Scientist: The target is a ferredoxin, and the binder is an antibody Fv set against a patch of its helices and loops.

The target sequence is: MSVKLQPNMMQNAYDIKICEDYWAYDNESYYIAHVETVCEKYKISPQLLFETIGECFAYLDDVRCEYCGYVCPLQIPADIPYMRSKDSWCCEVCEHAVWREHNHR

The starting Fv is: VH: QVQLVQSGAEVKKPGASVKVSCKASGYDITERRINWMRQAPGQGLEWMGWISAKKGEEKYADKFQGRVTFTLDTSISTAYMELSRLRSDDTAVYYCARSHPGDYGFYYWGQGTLVTVSS VL: DVVMTQSPLSLPVTLGQPASISCRSSQSLLEHPPRKNLHWYLQKPGQSPQLLINKVSKRASGVPDRFSGSGSGTDFTLKISRVEAEDVGVYYCMQDLYSPYTFGQGTKLEIK

Here is the predicted structure of the unmutated complex.
């Protein structure tokens, strides 16, 4: 698993561990049950969980923009198998540049 | 310029097989998926699947699983679609199309290959 | 399979008038972030399909700005602000988020 995490400067080791456990989701079990499990482990509400993981930048470094090489940001764990199944990916910055000039180049 | 050129029309009997070629030029054929679609006379478009040289994978729509095979000969930049055990309802124009970057839709299409299956 | 349902299936239009084509998916195509796996094609008489609108709203190269696409989730729309004679043909929406990729039934646009 090549999910990489870049925590916010304000996050402590406890917050980082929460993020790690959230992103350790295997995409095979029921997602809501996974969220409940993490919330129970750390005794936090779902709201606090999503605030905590929202401060942590999650990405794939093995899926790169084909034009500029930028890493692939993730928002939910289901993004992992979806993005890995694709032959190519183009980041938002390069996509805007390509569509502004020519969308098939 | 990117171009996909398909093989010519074919007439087949029920039970036979057909192999349609799709020659790519203007890009490295290993960089993008090649998709296959068909269109029965007077009907809409139907996706059959894709082949990816980059991933070494093929995906077939369940309807065609077991009857269709996609292959690729990179030395001549050509993709192939072979459909076996032909039936009269396989009569259609068959298209190859290249996946657009990011695998979002199909910008480049072949000209189509009419396959007629009649007894 | 995701069923794509187009409306109308036949669209006679007076030259210079607007036209609107609806495409509805049986499953939401909205993902977080939105993946925009909904595309529109035009098949002019005797020709291969051509990409008209990519990723819901992005016009393909060479497509006039009188064509526009919109929508999200299950409901998508293609609009033509002023229909011209060259717009005659069959319009298809397509989703490529879920396998198998599926097309709408087609909308035949004609000048009346």
């Amino acid at each position: 698993m090549s999910v990489k995490l870049q925590p916010n400067m304000m996050q402590n080791a406890y917050d980082i561990k929460i993020c790690e456990d959230y992103w350790a989701y295997d995409n095979e079990s029921y997602y809501i049950a996974h969220v409940e499990t993490v919330c129970e482990k750390y005794k936090i509400s779902p709201q606090l969980l999503f605030e905590t993981i929202g401060e942590c930048f999650a990405y794939l470094d093995d899926v790169r923009c084909e034009y500029c090489g930028y890493v692939c940001p993730l928002q939910i764990p289901a993004d992992i198998p979806y993005m890995r199944s694709k032959d190519s990916w183009c980041c938002e910055v390069c996509e805007h540049a390509v569509w502004r000039e020519h969308n098939h180049r | 310029q990117v171009q996909l050129v398909q093989s010519g029309a074919e007439v087949k009997k029920p039970g036979a097989s057909v192999k349609v070629s799709c020659k790519a030029s203007g890009y490295d054929i290993t960089e993008r998926r090649i998709n296959w679609m068909r269109q029965a006379p007077g009907q809409g478009l139907e996706w059959m699947g894709w082949i990816s040289a980059k991933k070494g994978e093929e995906k077939y729509a369940d309807k065609f699983q077991g009857r269709v095979t996609f292959t690729l000969d990179t030395s001549i930049s050509t993709a192939y679609m072979e459909l076996s055990r032909l039936r009269s309802d396989d009569t259609a124009v068959y298209y190859c199309a290249r996946s657009h970057p990011g695998d979002y839709g199909f910008y480049y299409w072949g000209q189509g290959t009419l396959v007629t299956v009649s007894s | 399979d995701v069923v794509m349902t187009q409306s109308p299936l036949s669209l006679p239009v007076t030259l210079g008038q607007p036209a609107s084509i609806s495409c509805r998916s049986s499953q939401s195509l909205l993902e977080h972030p939105p993946r925009k796996n909904l595309h529109w094609y035009l098949q002019k008489p005797g020709q291969s399909p051509q990409l008209l609108i990519n990723k819901v709203s992005k016009r393909a190269s060479g497509v006039p700005d009188r064509f526009s696409g919109s929508g999200s989730g299950t409901d998508f729309t293609l609009k033509i602000s002023r229909v011209e004679a060259e717009d005659v043909g069959v319009y298809y929406c397509m989703q490529d988020l879920y396998s198998p990729y599926t097309f709408g039934q087609g909308t035949k646009l004609e000048i009346k």

What is the site like?

Colleague: It mixes charged residues, including Glu66, Asp79, Lys86 and Asp87, with the aromatics Tyr82 and Trp99. Target residues have no prefix, while H: and L: mark the antibody's heavy and light chains, each numbered sequentially. All structures and binding outcomes here come from computed models of the complex, not from measurement.

Scientist: With the start as our working design, what does H:R33Y/L:N54D do?

Colleague: H:Arg33 forms a salt bridge with Asp87 and hydrogen-bonds to the Ser85 backbone, while L:Asn54 rests against Trp99. The pair is computed to be strongly unfavorable. No reliable pose emerges, possibly because Asp87 loses a positive partner.

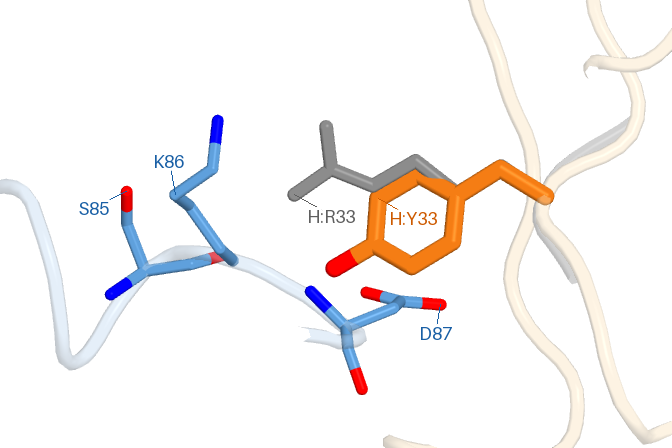
H:R33Y is overlaid on the earlier pose near Ser85 and Asp87, with the old side chain gray, the new one orange and target residues blue. Here and below, any dashes link polar atoms that lie close in one sampled model; some don't hold up in repeat predictions, and the text doesn't count them.

Scientist: And H:G102R/L:R59L?

Colleague: The H:Gly102 backbone hydrogen-bonds to Lys86 and Ser88, and L:Arg59 grazes Trp99. This design is computed to be very unfavorable, with no dependable placement. Arginine may crowd the closely fitting heavy-chain loop.

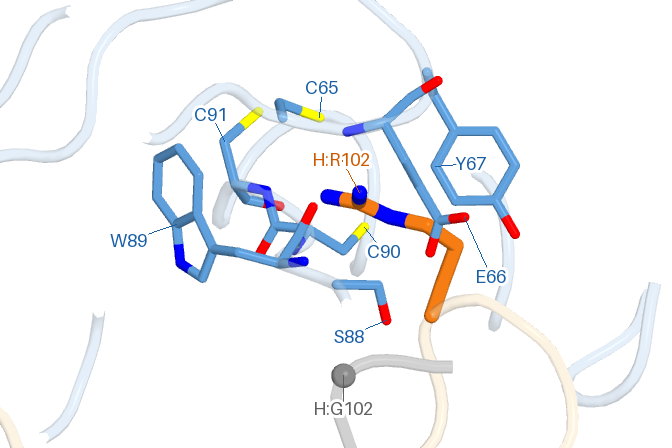
H:G102R is overlaid on the earlier pose near Glu66 and Ser88.

Scientist: What about H:R32H/L:H32E/L:S61Q?

Colleague: H:Arg32 pairs with Glu66 and bonds to Ser88, L:His32 bonds to Gln75, and L:Ser61 touches His104. Together the substitutions are computed to be strongly unfavorable. The pose is uncertain, though mostly neutral histidine would probably serve Glu66 poorly.

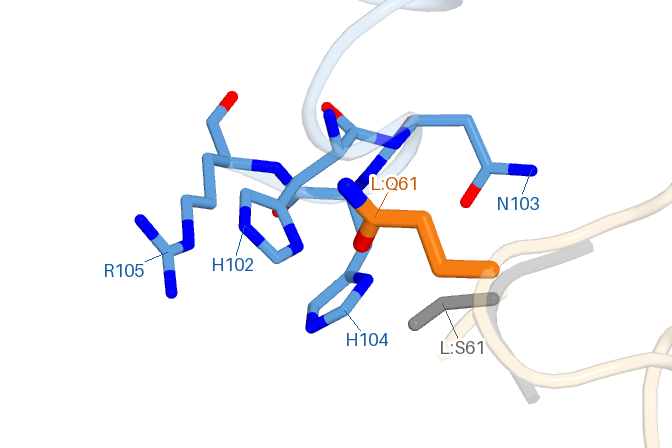
L:S61Q is overlaid on the earlier pose near His102 and His104.

Scientist: How does H:D103N/L:S61E fare?

Colleague: H:Asp103 bonds to the Asp87 backbone despite their like charges, and L:Ser61 meets His104. The computed effect is unfavorable. Removing that repulsion might seem helpful, but without a trustworthy pose the result is unexplained.

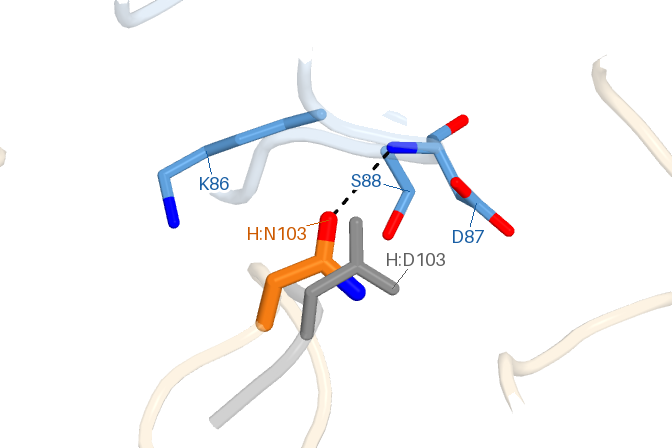
H:D103N is shown with Lys86, Asp87 and Ser88.

Scientist: And H:D103Y/H:Y108F/L:P33G?

Colleague: Besides that aspartate, this replaces H:Tyr108, which brushes His104, and L:Pro33, which lies against Gln75. It is computed to be highly unfavorable and gives no clear pose. Bulk near Asp87 or a looser light-chain loop could contribute.

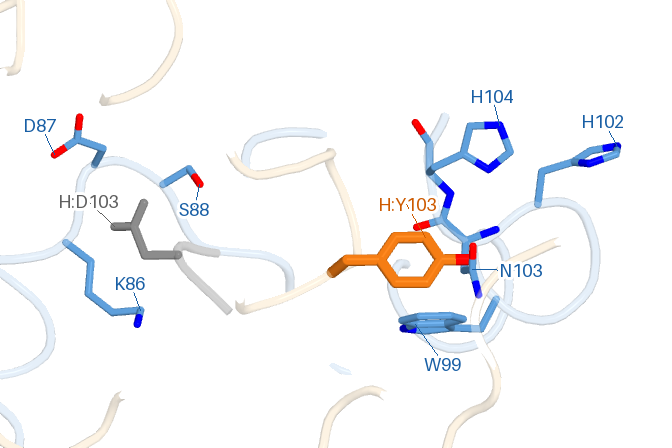
H:D103Y is overlaid on the earlier pose near Lys86 and Asp87.

Scientist: What happens with H:G102L/L:P33Q?

Colleague: The glycine bonds to Lys86 and Ser88, and the proline touches Gln75. Replacing both is computed to be strongly unfavorable, leaving the placement unresolved. Leucine, like arginine, may need too much room.

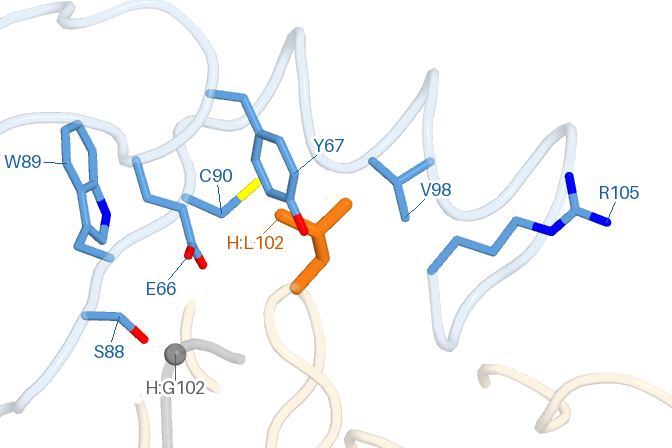
H:G102L is overlaid on the earlier pose near Glu66 and Ser88.

Scientist: And H:G102Y/H:Y107Q/L:N54Y?

Colleague: The same glycine goes, along with H:Tyr107 beside His104 and L:Asn54 beside Trp99. The computed result is very unfavorable. There is no convincing pose, perhaps because the new rings are hard to accommodate.

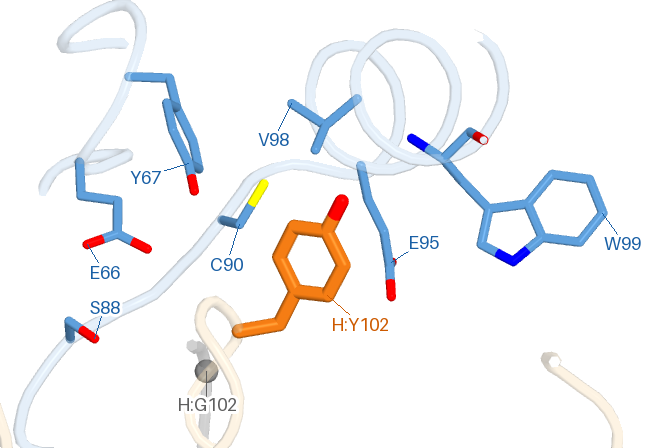
H:G102Y is shown with Glu66, Tyr67 and Cys90.

Scientist: What about L:P33R/L:N37D?

Colleague: L:Pro33 touches Gln75, and L:Asn37 hydrogen-bonds to Tyr82. This pair is computed to be favorable and becomes the working design. L:Arg33 bonds to Gln75, lies against Ile76 and forms a salt bridge with Asp79. L:Asp37 keeps the Tyr82 bond and pairs with Lys86, while L:His32 trades Gln75 for Ala78. Matching two target charges probably helps, though neither substitution is tested alone.

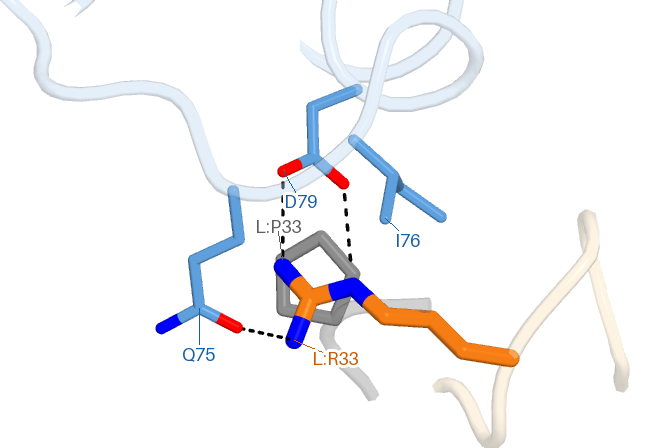
L:P33R is shown near Gln75, Ile76 and Asp79, with the old binder overlaid on the new pose.

Scientist: From there, what does H:R33K/H:Y104L/L:D96Y do?

Colleague: H:Arg33 holds Ser85 and Asp87, H:Tyr104 leans on Lys86, and L:Asp96 just reaches that lysine. The combination is computed to be strongly unfavorable, with no reliable pose. Lysine keeps the charge but may not reproduce arginine's hydrogen bonds.

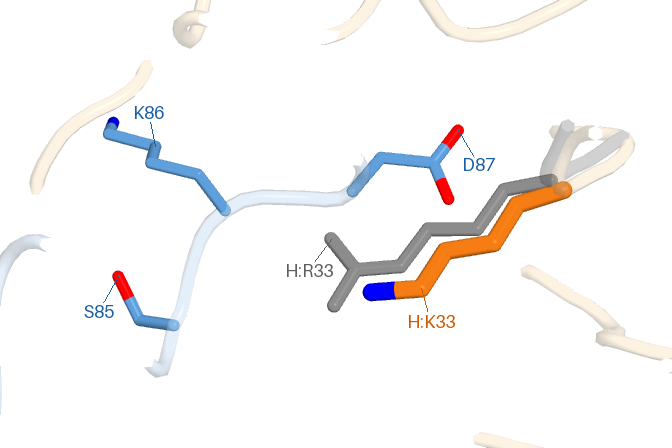
H:R33K is overlaid on the earlier pose near Ser85 and Asp87.

Scientist: And H:R33S/L:R33K?

Colleague: These arginines pair with Asp87 and Asp79, respectively. Exchanging them is computed to be highly unfavorable. The placement is doubtful, but losing two guanidinium groups, each well shaped to meet a carboxylate, is a plausible cause.

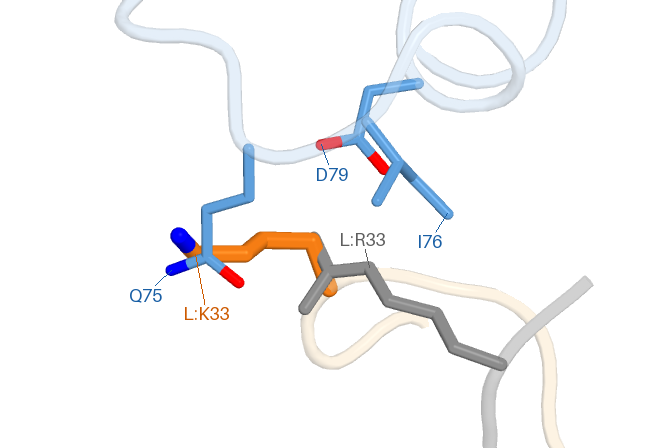
L:R33K is overlaid on the earlier pose near Gln75, Ile76 and Asp79.

Scientist: How about H:R32K/H:G102P?

Colleague: Both residues currently engage Glu66, H:Arg32 through a salt bridge and H:Gly102 through its backbone. The change is computed to be favorable, and both substitutions carry forward. H:Lys32 keeps the bridge and touches Ser88, while H:Pro102 nestles against Cys90, Glu95 and Val98. H:Tyr104 leaves Lys86 to bond with the Cys90 backbone. Compact proline may fit where longer side chains do not.

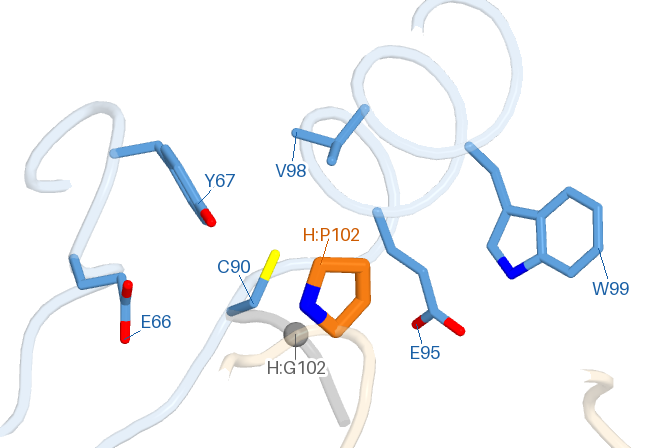
H:G102P is shown with Cys90, Glu95 and Val98.

Scientist: What does H:Y104F/L:K55D do?

Colleague: H:Tyr104 has that Cys90 bond, and L:Lys55 has no persistent contact. The pair is computed to be very unfavorable. H:Phe104 lies against Lys86 and Ser88, L:Asp55 finds no steady partner, and L:Arg33 loses its Gln75 bond. The missing hydroxyl or added negative charge near Glu95 could be responsible.

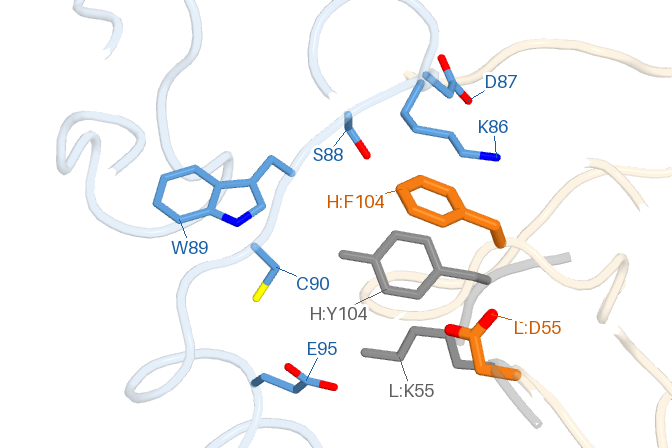
H:Y104F/L:K55D is shown with Lys86, Ser88, Cys90 and Glu95.

Scientist: And H:R33N/L:K58R?

Colleague: H:Arg33 contacts Ser85 and Asp87, while L:Lys58 pairs with Glu95. The computed outcome is strongly unfavorable. L:Arg58 keeps its bridge and H:Asn33 still meets Asp87, but the Ser85 bond disappears. Lost reach and charge may outweigh the contacts that neighboring residues gain.

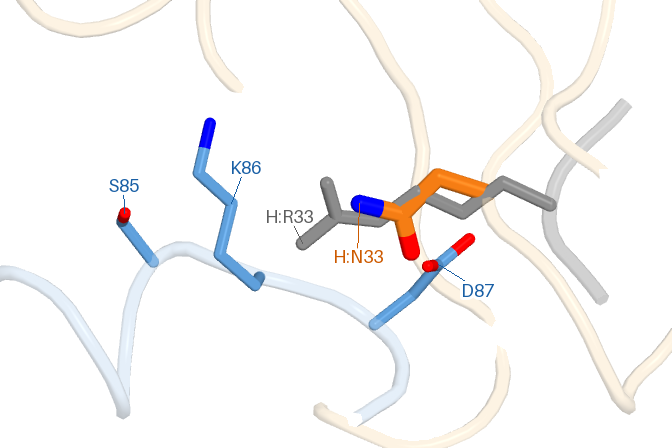
H:R33N is shown with Ser85, Lys86 and Asp87.

Scientist: What about H:Y107S/L:D37I?

Colleague: H:Tyr107 has no lasting contact here, whereas L:Asp37 engages Tyr82 and Lys86. This design is computed to be highly unfavorable and lacks a credible pose. Isoleucine can supply neither the hydrogen bond nor the salt bridge, which probably matters.

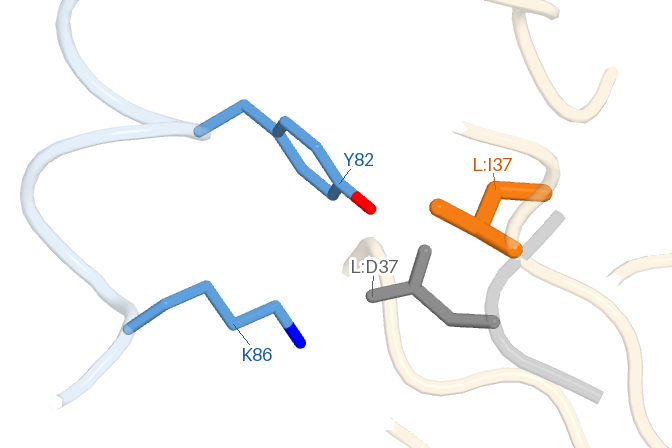
L:D37I is shown with Tyr82 and Lys86.

Scientist: And H:Y107F/L:S61A/L:L97V?

Colleague: H:Tyr107 still lacks a steady partner, L:Ser61 touches His102, and L:Leu97 rests on Tyr82. The set is computed to be unfavorable. H:Phe107 stays unengaged and L:Ala61 retains His102, but L:Val97 loses Tyr82, perhaps because it is too short.

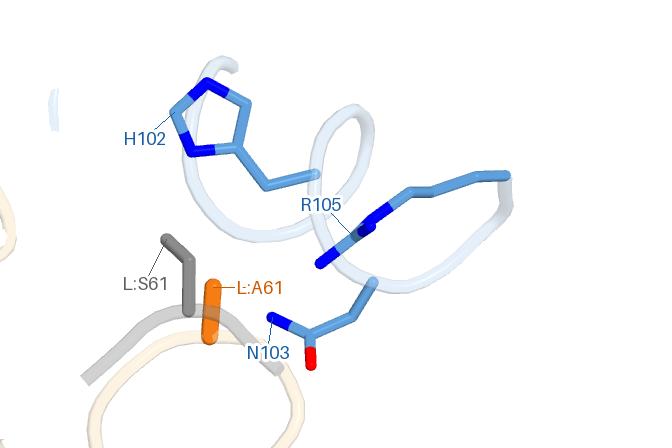
L:S61A is shown with His102, Asn103 and Arg105.

Scientist: How does H:P102G/L:R59H/L:S61R fare?

Colleague: H:Pro102 contacts Cys90, Glu95 and Val98, the L:Arg59 backbone bonds to Trp99, and L:Ser61 touches His102. Computed to be favorable, this becomes the working design. The pose shifts, with H:Gly102 bonding through its backbone to Glu66 and Ser88, L:Arg61 lying against Trp99 and Glu101, and L:His59 skimming Trp99 and His102. H:Arg33 regains its Asp87 bridge, although H:Tyr104 loses its Cys90 bond and L:Lys58 its Glu95 bridge. The benefit may come from the rearrangement as a whole.

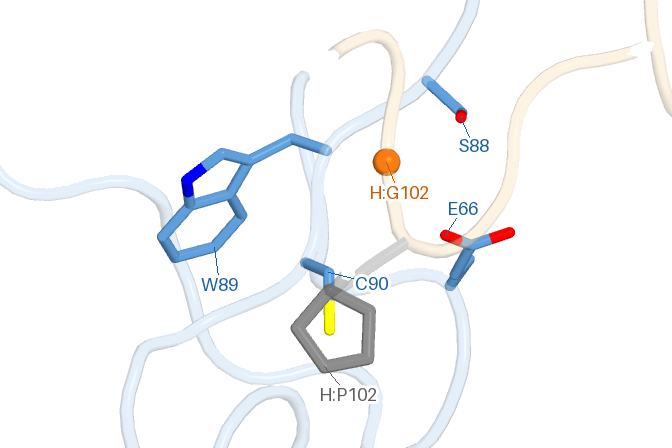
H:P102G is shown near Glu66 and Ser88, with the old binder overlaid on the new pose.

Scientist: And H:K55I/H:G102Q/L:R35I?

Colleague: H:Lys55 has no stable contact, H:Gly102 makes those backbone bonds, and L:Arg35 pairs with Asp79 while resting on Tyr82. The computed effect is strongly unfavorable, with no dependable pose. Crowding by glutamine or loss of the salt bridge could explain it.

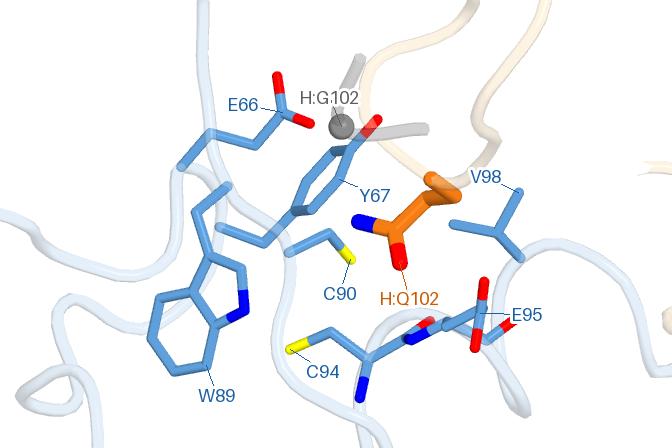
H:G102Q is overlaid on the earlier pose near Glu66, Tyr67 and Cys90.

Scientist: Which design is best overall?

Colleague: The one carrying H:R32K/L:P33R/L:N37D/L:R59H/L:S61R. It is computed to be far more favorable than the start, with moderate confidence in its predicted interface.

Its sequence is: VH: QVQLVQSGAEVKKPGASVKVSCKASGYDITEKRINWMRQAPGQGLEWMGWISAKKGEEKYADKFQGRVTFTLDTSISTAYMELSRLRSDDTAVYYCARSHPGDYGFYYWGQGTLVTVSS VL: DVVMTQSPLSLPVTLGQPASISCRSSQSLLEHRPRKDLHWYLQKPGQSPQLLINKVSKHARGVPDRFSGSGSGTDFTLKISRVEAEDVGVYYCMQDLYSPYTFGQGTKLEIK

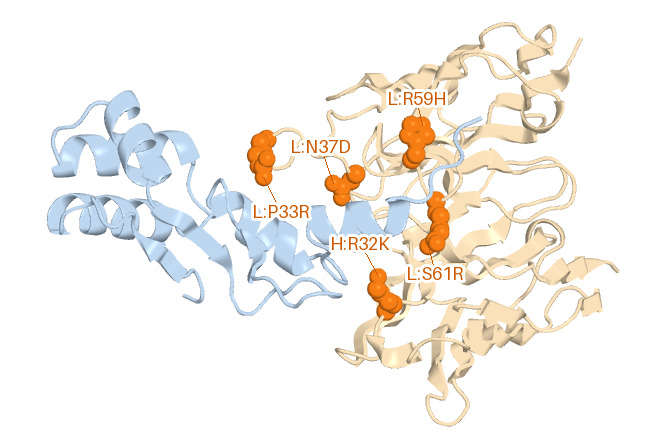
The whole complex shows the target in pale blue and the binder in pale orange, with side chains that differ from the start as orange spheres.

Scientist: So what does this target want from a binder?

Colleague: The predictions favor complementary charges: arginine at H:33 for Asp87, arginines at L:33 and L:35 for Asp79, lysine or arginine at H:32 for Glu66, lysine at L:55 for Glu95, and aspartate at L:37 for Lys86. They also favor covering the aromatics, with H:Tyr104 and L:Asp37 bonding to Tyr82, L:Leu97 resting against it, and H:Tyr107, L:Asn54 and L:Arg61 around Trp99. At H:102 they prefer compact glycine or proline.

They disfavor designs that replace H:Arg33 or H:Asp103, put a long or bulky side chain at H:102, or swap salt-bridging residues for hydrophobic ones. Because every design changes several residues at once, each preference for a single position remains an inference.